# A nanobody against bacterial acylphosphatase

The target is a bacterial acylphosphatase: MSAARFYVAGKVQGVWFRAGTREQALALDLRGYANNLRDGRVEVLAVGEDAAIERLAQWLRHGPPNARVERVEREPAGENEAGDGFVCG

The starting nanobody, numbered sequentially along its chain, is: QVKLQQSGGGLVQPGGSLRLSCAASESISGKNFMGWYRQAPGNQRELVATIYNDGRTIYADSVKGRFTISRDNAKNTVYLQMNNLEPGDTAVYYCNLVIFRSDDSATSYWGQGTQVTVSS

Backbone model:
Amino acid sequence: MSAARFYVAGKVQGVWFRAGTREQALALDLRGYANNLRDGRVEVLAVGEDAAIERLAQWLRHGPPNARVERVEREPAGENEAGDGFVCG
Amino acid sequence: QVKLQQSGGGLVQPGGSLRLSCAASESISGKNFMGWYRQAPGNQRELVATIYNDGRTIYADSVKGRFTISRDNAKNTVYLQMNNLEPGDTAVYYCNLVIFRSDDSATSYWGQGTQVTVSS
């Protein structure tokens, strides 16, 4: 059980990025959140198995069909920063 | 409600090949992506490959060069061609379809699962 935080930059708001991220996270048994930031990025917190977090990180570089991801930055995070499930905000 | 019907699994010797199919009950030409996941007993489900409606693909490192995901929108079907199979590929394989809706939501659909067994 691990946690990671990602900041995703590019054309990533208004393109189903959060909804797509949620579906990927649930498929990988990850909890956390995906939130739009006022600077145009999406913040993603993922809590779960290391391998699942790595699969999500790989997917985040592509995103949903209409997204154009320019950069994904990764930071450590705490497992207690997420509640149950995976939520969008 | 979209249904996904899977076929094509089975038992094969190491080095062999199998092709998995996943047919959707509705058109898959819209905004979506499809993927194959696999789960061996006692393990977490893992993403194997993803294909987008525009043909872009993503592969797990463990299957690159051996597996090919493809789609035929006219048949509403996605395929996973699995070559040079190894015992570690033994798992139940699930197809997944994620459709993006006009209300900014997304919906996931799952196939029933197909057993692939690689054993000498």
């Amino acid at each position: 059980m691990s946690a990671a935080r990602f900041y995703v930059a590019g054309k990533v708001q208004g393109v189903w990025f959060r909804a797509g991220t949620r579906e990927q996270a649930l498929a990988l048994d990850l909890r956390g959140y995906a939130n739009n930031l006022r600077d145009g990025r999406v913040e993603v917190l993922a809590v779960g198995e290391d391998a699942a977090i790595e699969r999500l990180a790989q997917w985040l570089r592509h995103g949903p069909p209409n997204a154009r991801v320019e950069r994904v930055e990764r930071e450590p995070a705490g497992e207690n920063e997420a509640g149950d499930g995976f939520v969008c905000g | 409600q979209v249904k996904l019907q899977q076929s094509g699994g089975g038992l094969v010797q190491p080095g062999g090949s199998l092709r998995l199919s996943c047919a959707a009950s509705e058109s898959i030409s819209g905004k979506n992506f499809m993927g194959w996941y696999r789960q061996a007993p006692g393990n977490q489900r893992e993403l194997v490959a993803t294909i987008y409606n525009d043909g872009r693909t993503i592969y797990a490192d463990s299957v690159k060069g051996r597996f090919t995901i493809s789609r035929d929108n006219a048949k509403n079907t996605v395929y996973l061609q699995m070559n040079n199979l190894e015992p570690g590929d033994t798992a139940v394989y699930y197809c997944n379809l994620v459709i993006f809706r006009s209300d900014d939501s997304a919906t996931s659909y799952w196939g029933q699962g197909t057993q692939v067994t690689v054993s000498s």

All structures and outcomes here are computed with a structural model, so they are plausible but untested by experiment.

## The loops around target W16 and P65

The first candidate changes the binder with K31→I, N53→D and F100→L. K31 in CDR1 lies against target N66, N53 in CDR2 grazes target P65, and F100 in CDR3 sits among target W16, G20, P64 and P65. The candidate is predicted to bind worse than the start, which we keep. I31 reaches target W16 and P65, but L100 retains only W16. Leucine may be too small to span the site, though the changes cannot be separated.

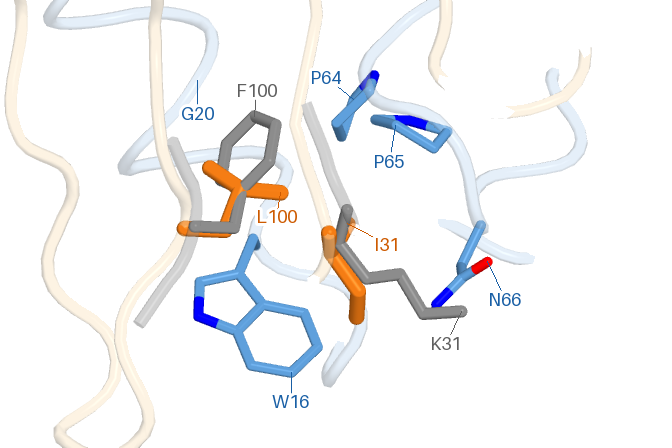
F100→L and K31→I, with old side chains in gray, new ones in orange, and target W16, G20, P64, P65 and N66 in blue. The close-ups each come from a single predicted structure, whose polar contacts are dashed; the text counts only contacts that most of the models share.

Next come R56→I, Y59→F and F100→Y. In CDR2, R56 hydrogen-bonds to the backbone of target P65 and the Y59 backbone to target Q58, while F100 bridges target W16 and the prolines. Predicted affinity is far lower, and the model finds no reliable placement for the binder. Isoleucine cannot replace arginine's hydrogen bond, and tyrosine's hydroxyl may be awkward to bury, so either could contribute.

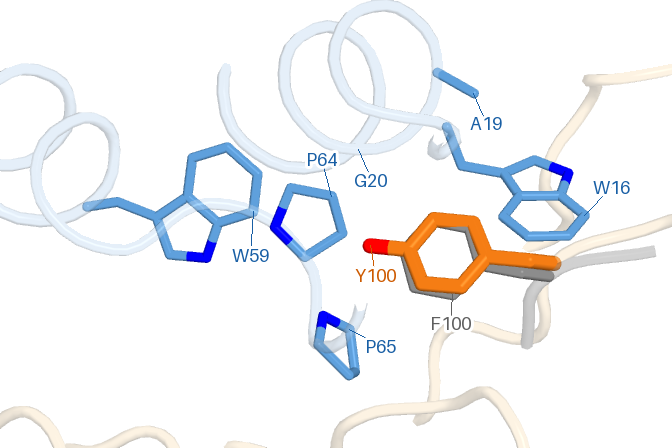
F100→Y among target W16, A19, G20, P64 and P65.

## CDR2 and the target loop from H62 to A67

Y52→N, N53→S and I58→M all fall in CDR2. Y52 hydrogen-bonds to target W59 and the G63 backbone while lying along G63 to P65; N53 brushes target P65, and I58 rests on target Q58 and H62. This candidate scores above the start and becomes the best design so far.

N52 keeps the G63 bond and the proline contacts, and S53 stays peripheral. M58 adds target W59, as does binder L47, and binder R56 moves from the backbone of target P65 to that of H62 and P64. A smaller residue at 52 and a flexible one at 58 may together let CDR2 settle more snugly.

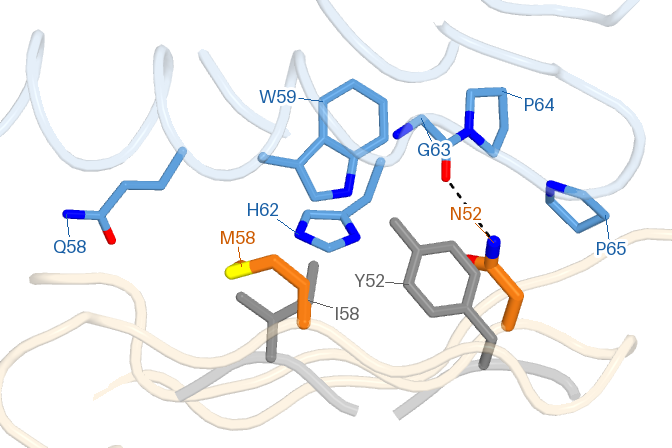
Y52→N and I58→M beside target Q58, W59 and H62 to P65.

On that new background we have R56→I and Y59→W. R56 now bonds to the target backbone at H62, P64 and A67, whereas Y59 only skims target Q58. The pair is predicted to bind far worse. Neither new residue holds a lasting contact, although CDR3 gains bonds to target G14 and W16. Arginine is well suited to donating hydrogen bonds to exposed carbonyls, and its loss is the likelier cause.

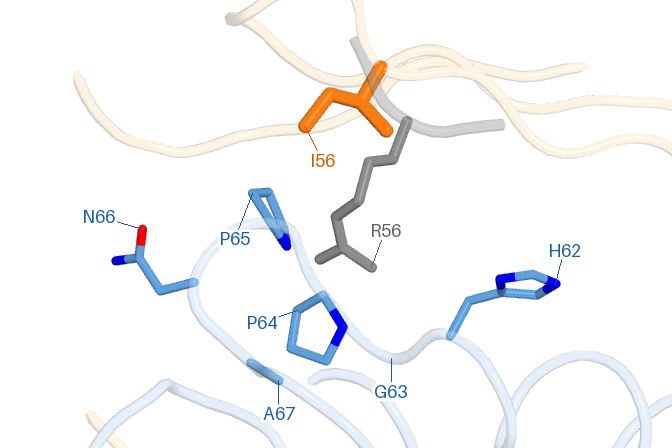
R56→I beside the target loop from H62 to A67.

N52→Y restores the original tyrosine, here together with S108→T in CDR3. N52 contacts target G63 to P65, and S108 hydrogen-bonds to target E23. The result scores below the best design so far. T108 keeps its bond and Y52 regains target W59, but binder L47 loses W59 and R56 trades target H62 and P64 for P65. That reversal suggests that the ring hinders its neighbors despite making good contacts itself.

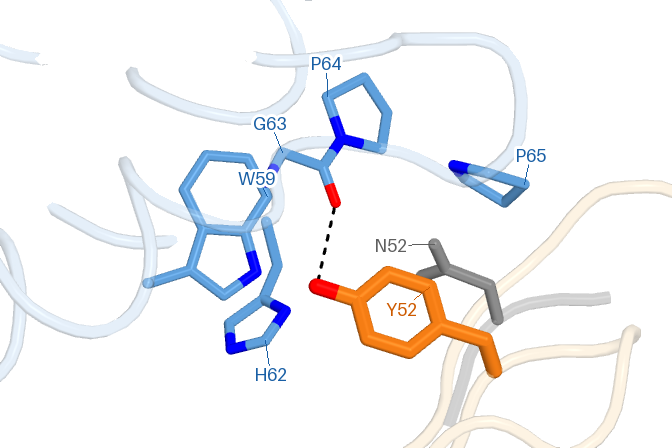
N52→Y with target W59 and H62 to P65.

The same positions now take N52→E and S108→N, replacing the side chains bonded to the target's G63 backbone and E23. Predicted affinity falls a long way, with no dependable binding mode to inspect. Glutamate would be a poor partner for a backbone carbonyl, being charged and normally unable to donate a hydrogen bond, but that is only a chemical inference.

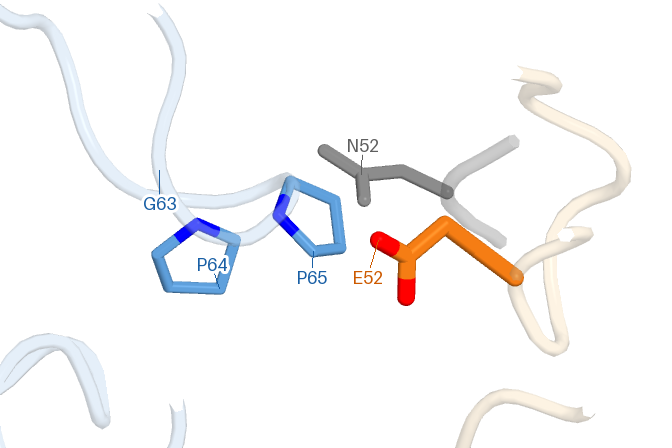
N52→E near target G63, P64 and P65.

## Both sides of the target prolines

In CDR3, F100→Y is paired with D104→G. F100 contacts target W16, A19, G20, P64 and P65, while D104 just brushes W16 and A19. This candidate scores far below the best design so far and cannot be placed with confidence. Both candidates carrying Y100 behave this way, which points toward the hydroxyl, although glycine could also loosen the loop.

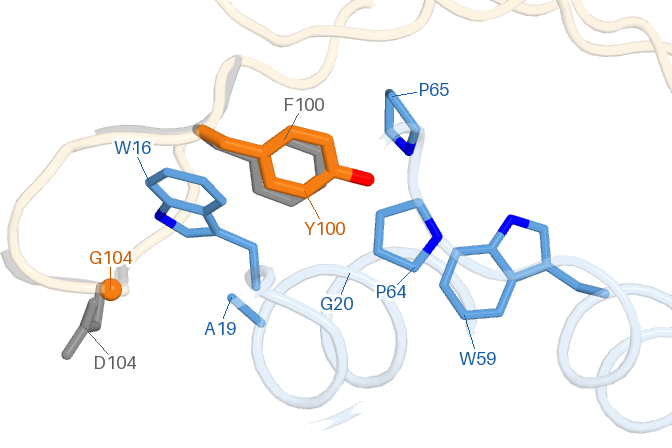
F100→Y and D104→G with target W16, A19, G20, P64 and P65.

Back in CDR2, the changes are N52→Y, S53→V and M58→Q. N52 lies along target G63 to P65, S53 grazes P65, and M58 covers target Q58, W59 and H62. The combination is predicted to bind far worse. Y52 bonds to target W59, V53 meets P65, and the new glutamine bonds to target H62 and the Q58 backbone. Yet binder L47 again loses W59 and R56 loses H62, while Y37 leaves target L28. The new polar contacts apparently fail to make up for a disturbed fit.

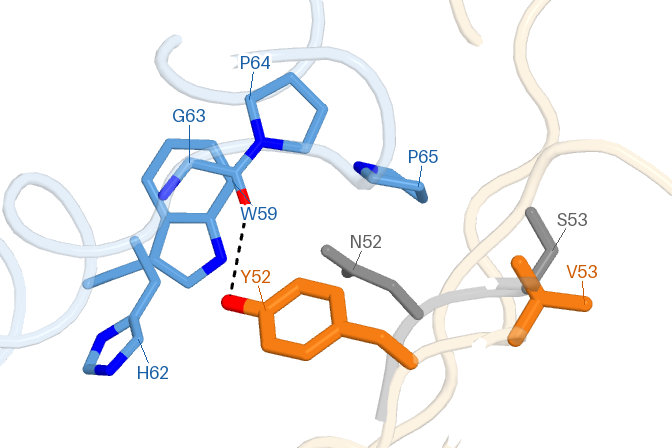
N52→Y and S53→V against target W59 and H62 to P65.

Another candidate combines N52→K, R56→P and T57→I. N52 and R56 bond to the target loop's backbone, and T57 lightly touches target H62. Predicted affinity is lower. K52 bonds to the backbone of target H62 and G63, while P56 and I57 make no persistent contact. Lysine may partly stand in for the missing arginine, which could explain a milder loss than in the candidates with I56.

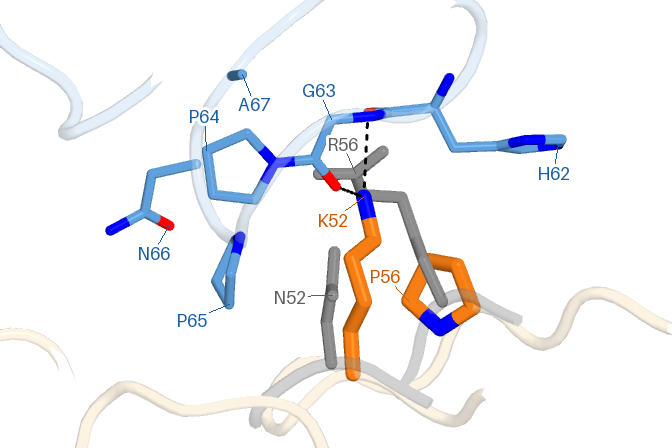
N52→K and R56→P along target H62 to A67.

With N52→Y, S53→D and D54→N, the changes cluster around target P65, which N52 and D54 rest against and S53 only skims. This set scores far below the best design so far. Y52 keeps the bond to target G63 and D53 meets P65, but N54 disengages and binder R56 loses target A67. Tyrosine again coincides with altered R56 bonding, and moving the negative charge may add to the cost.

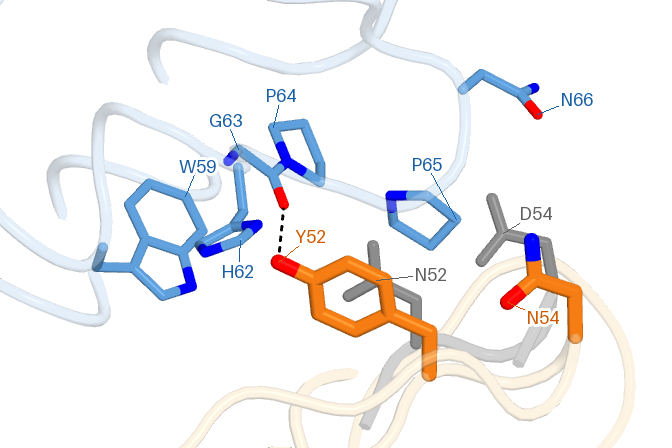
N52→Y and D54→N near target W59 and H62 to N66.

Then come T50→G, N52→L and S108→N. T50 has glancing contact with target Q24 and W59, N52 bonds to target G63, and S108 to target E23. The candidate is predicted to bind worse. L52 keeps the proline contacts without the hydrogen bond, N108 still bonds to E23, and G50 has no stable contact. Binder F33 and L47 both leave target W59, so a gap left by glycine may matter alongside the missing bond.

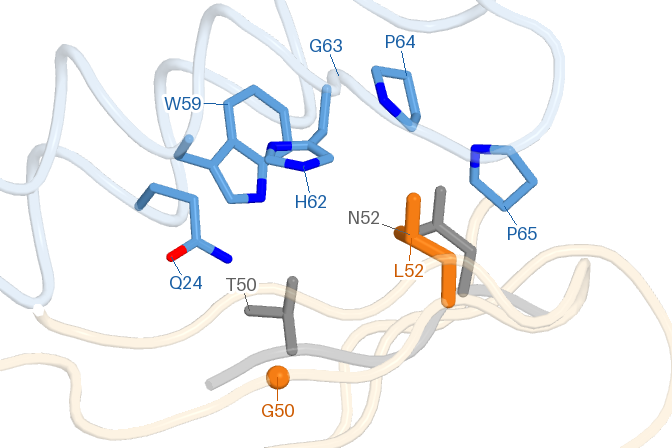
N52→L and T50→G with target Q24, W59 and G63 to P65.

S53→T and R101→Q alter CDR2 and CDR3 together. S53 sits at the edge of target P65, and R101 bonds through its backbone to target W16. Predicted affinity drops sharply. Neither replacement stays in contact; binder D103 instead engages target G14 to W16, while N52 loses target G63 and P64, and F100 loses P65. The binder seems to shift away from the proline loop, though the contacts do not show why.

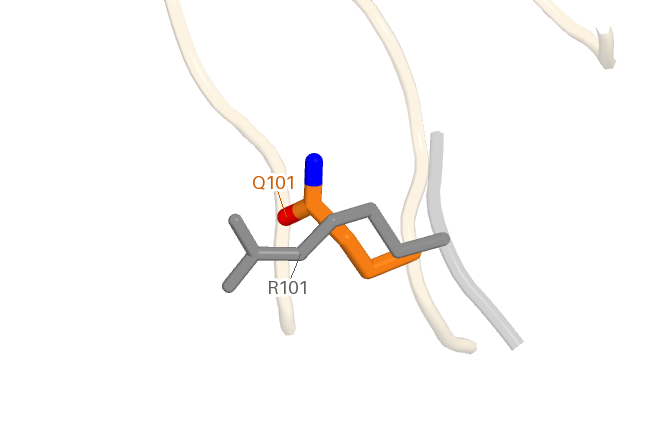
R101→Q, with no target residue near enough to draw.

## CDR1 and its neighbors at target W59 and W16

F33→D in CDR1 comes with N52→Q and S53→D. F33 lies against target Q24 and W59, N52 against G63 to P65, and S53 marginally against P65. The candidate scores far below the best design so far, and its position on the target is uncertain. Replacing an aromatic ring with a carboxylate beside tryptophan is plausibly costly, but the CDR2 changes may share the blame.

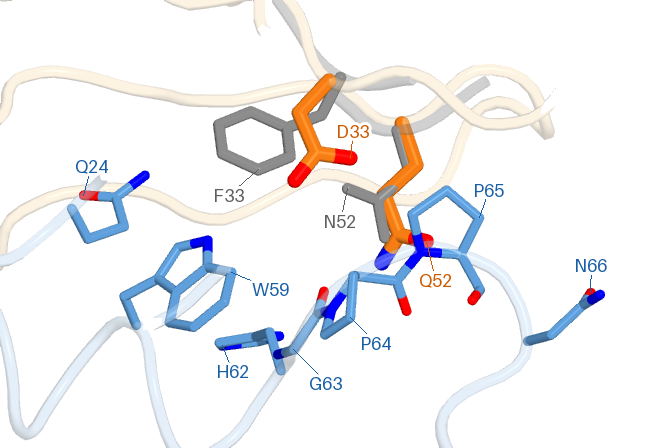
N52→Q and F33→D, laid onto the earlier design's pose, near target Q24, W59 and G63 to P65.

K31→I returns, this time with M58→F. In the best design so far, K31 touches target W16, and M58 covers target Q58, W59 and H62. Predicted affinity is higher, and both changes are carried forward.

I31 spans target W16 and P65, and F58 keeps methionine's partners. Elsewhere, binder F33 gains target P64, A106 gains A19, and the L47 backbone bonds to target R55. Isoleucine probably suits its nonpolar neighbors, and phenylalanine offers a broad face to the tryptophan and histidine. Neither change is tested alone, but I31 evidently can belong to an improved design, which casts more suspicion on its companions in the first candidate.

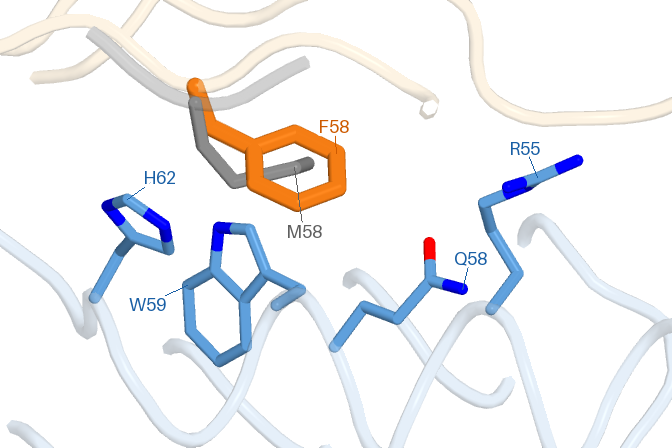
M58→F against target R55, Q58, W59 and H62.

From this design, the next changes are R56→L and A106→L. R56 bonds to the backbone of target H62, P64 and A67, close to the like charge of target R68; A106 in CDR3 sits against target A19 and E23. The pair is predicted to bind far worse, and no convincing complex emerges. Any relief of charge repulsion seems outweighed by lost hydrogen bonds, crowding at 106, or both.

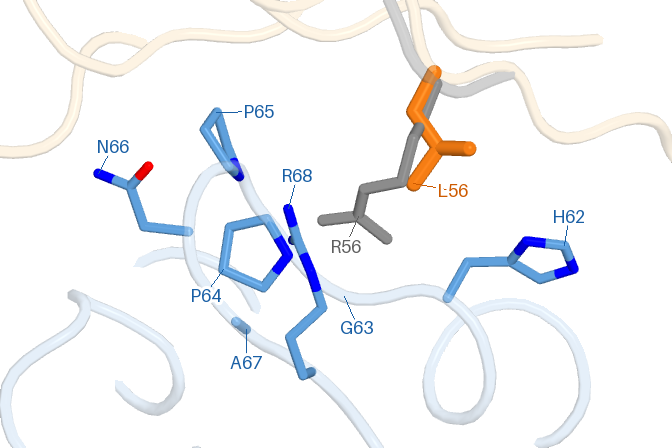
R56→L, laid onto the earlier design's pose, beside target H62 to R68.

N32→T and R101→K replace a CDR1 residue that grazes target P65 and the residue whose backbone bonds to target W16. Predicted affinity is much lower. Both contacts survive, but binder F33 and N52 lose target P64, and L47 loses its bond to target R55. These differences hardly explain so large a drop; one of the original side chains may support loop shape.

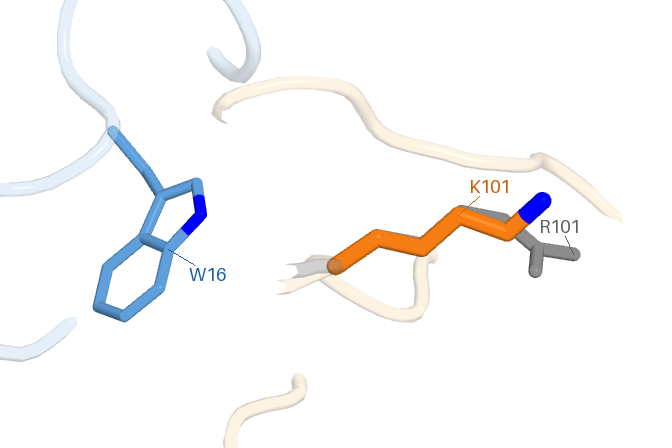
R101→K next to target W16.

N32→L, F100→P and R101→Q revisit that region. N32 skims target P65, F100 fills the space between target W16, A19, G20 and the prolines, and R101 makes its backbone bond to W16. The candidate scores far below the best design so far. L32 reaches target W16 and P65 as binder I31 loses both, Q101 keeps the backbone bond, and P100 touches only W16. Proline probably underfills the site and constrains CDR3, and a new salt bridge from binder D104 to target R18 does not rescue it.

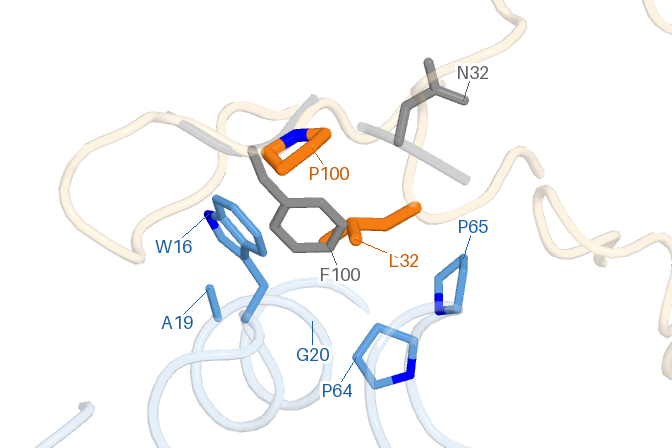
F100→P and N32→L among target W16, A19, G20, P64 and P65.

## The whole interface

The best design overall carries K31→I, Y52→N, N53→S and I58→F. It is predicted to bind far better than the start, with a confidently modelled interface.

Its sequence is: QVKLQQSGGGLVQPGGSLRLSCAASESISGINFMGWYRQAPGNQRELVATINSDGRTFYADSVKGRFTISRDNAKNTVYLQMNNLEPGDTAVYYCNLVIFRSDDSATSYWGQGTQVTVSS

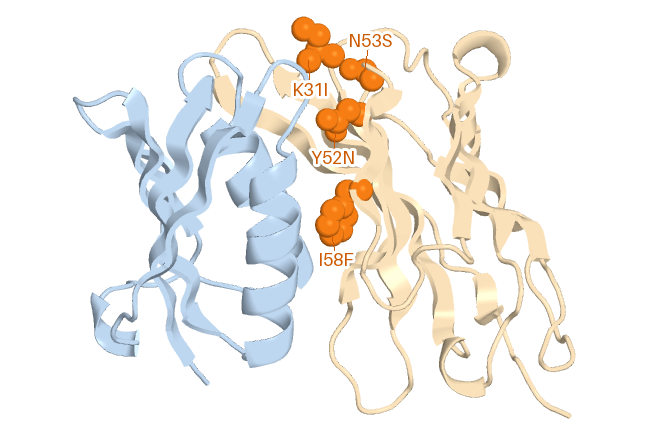
The final complex, with the target pale blue, the binder pale orange, and side chains that differ from the start as orange spheres.

The predictions favor nonpolar cover for the target's tryptophans and prolines. Binder F100 and I31 bridge target W16 and P65, F33 lies across target Q24, W59 and P64, and F58 covers target Q58, W59 and H62. The target backbone from H62 to A67 appears to prefer hydrogen-bond donors: a compact asparagine at binder position 52 and a long arginine at 56, with binder D54 nearby forming a salt bridge to target R68.

Around this center, the modelled interface uses the small binder residues A106 and S108 against target E23, and the R101 backbone against W16. The framework contributes too: Y37 bonds to target Q24, R45 and W110 meet A27, E46 pairs with R55, and L47 rests on W59.

The predictions argue against leucine, proline or tyrosine at binder position 100, aspartate at 33, larger or nonpolar residues at 52, and replacing R56 or R101. Because every candidate carries several changes, these preferences are inferences, firmest where the pattern recurs. Overall, they favor side chains that fit the target while preserving their neighbors' contacts.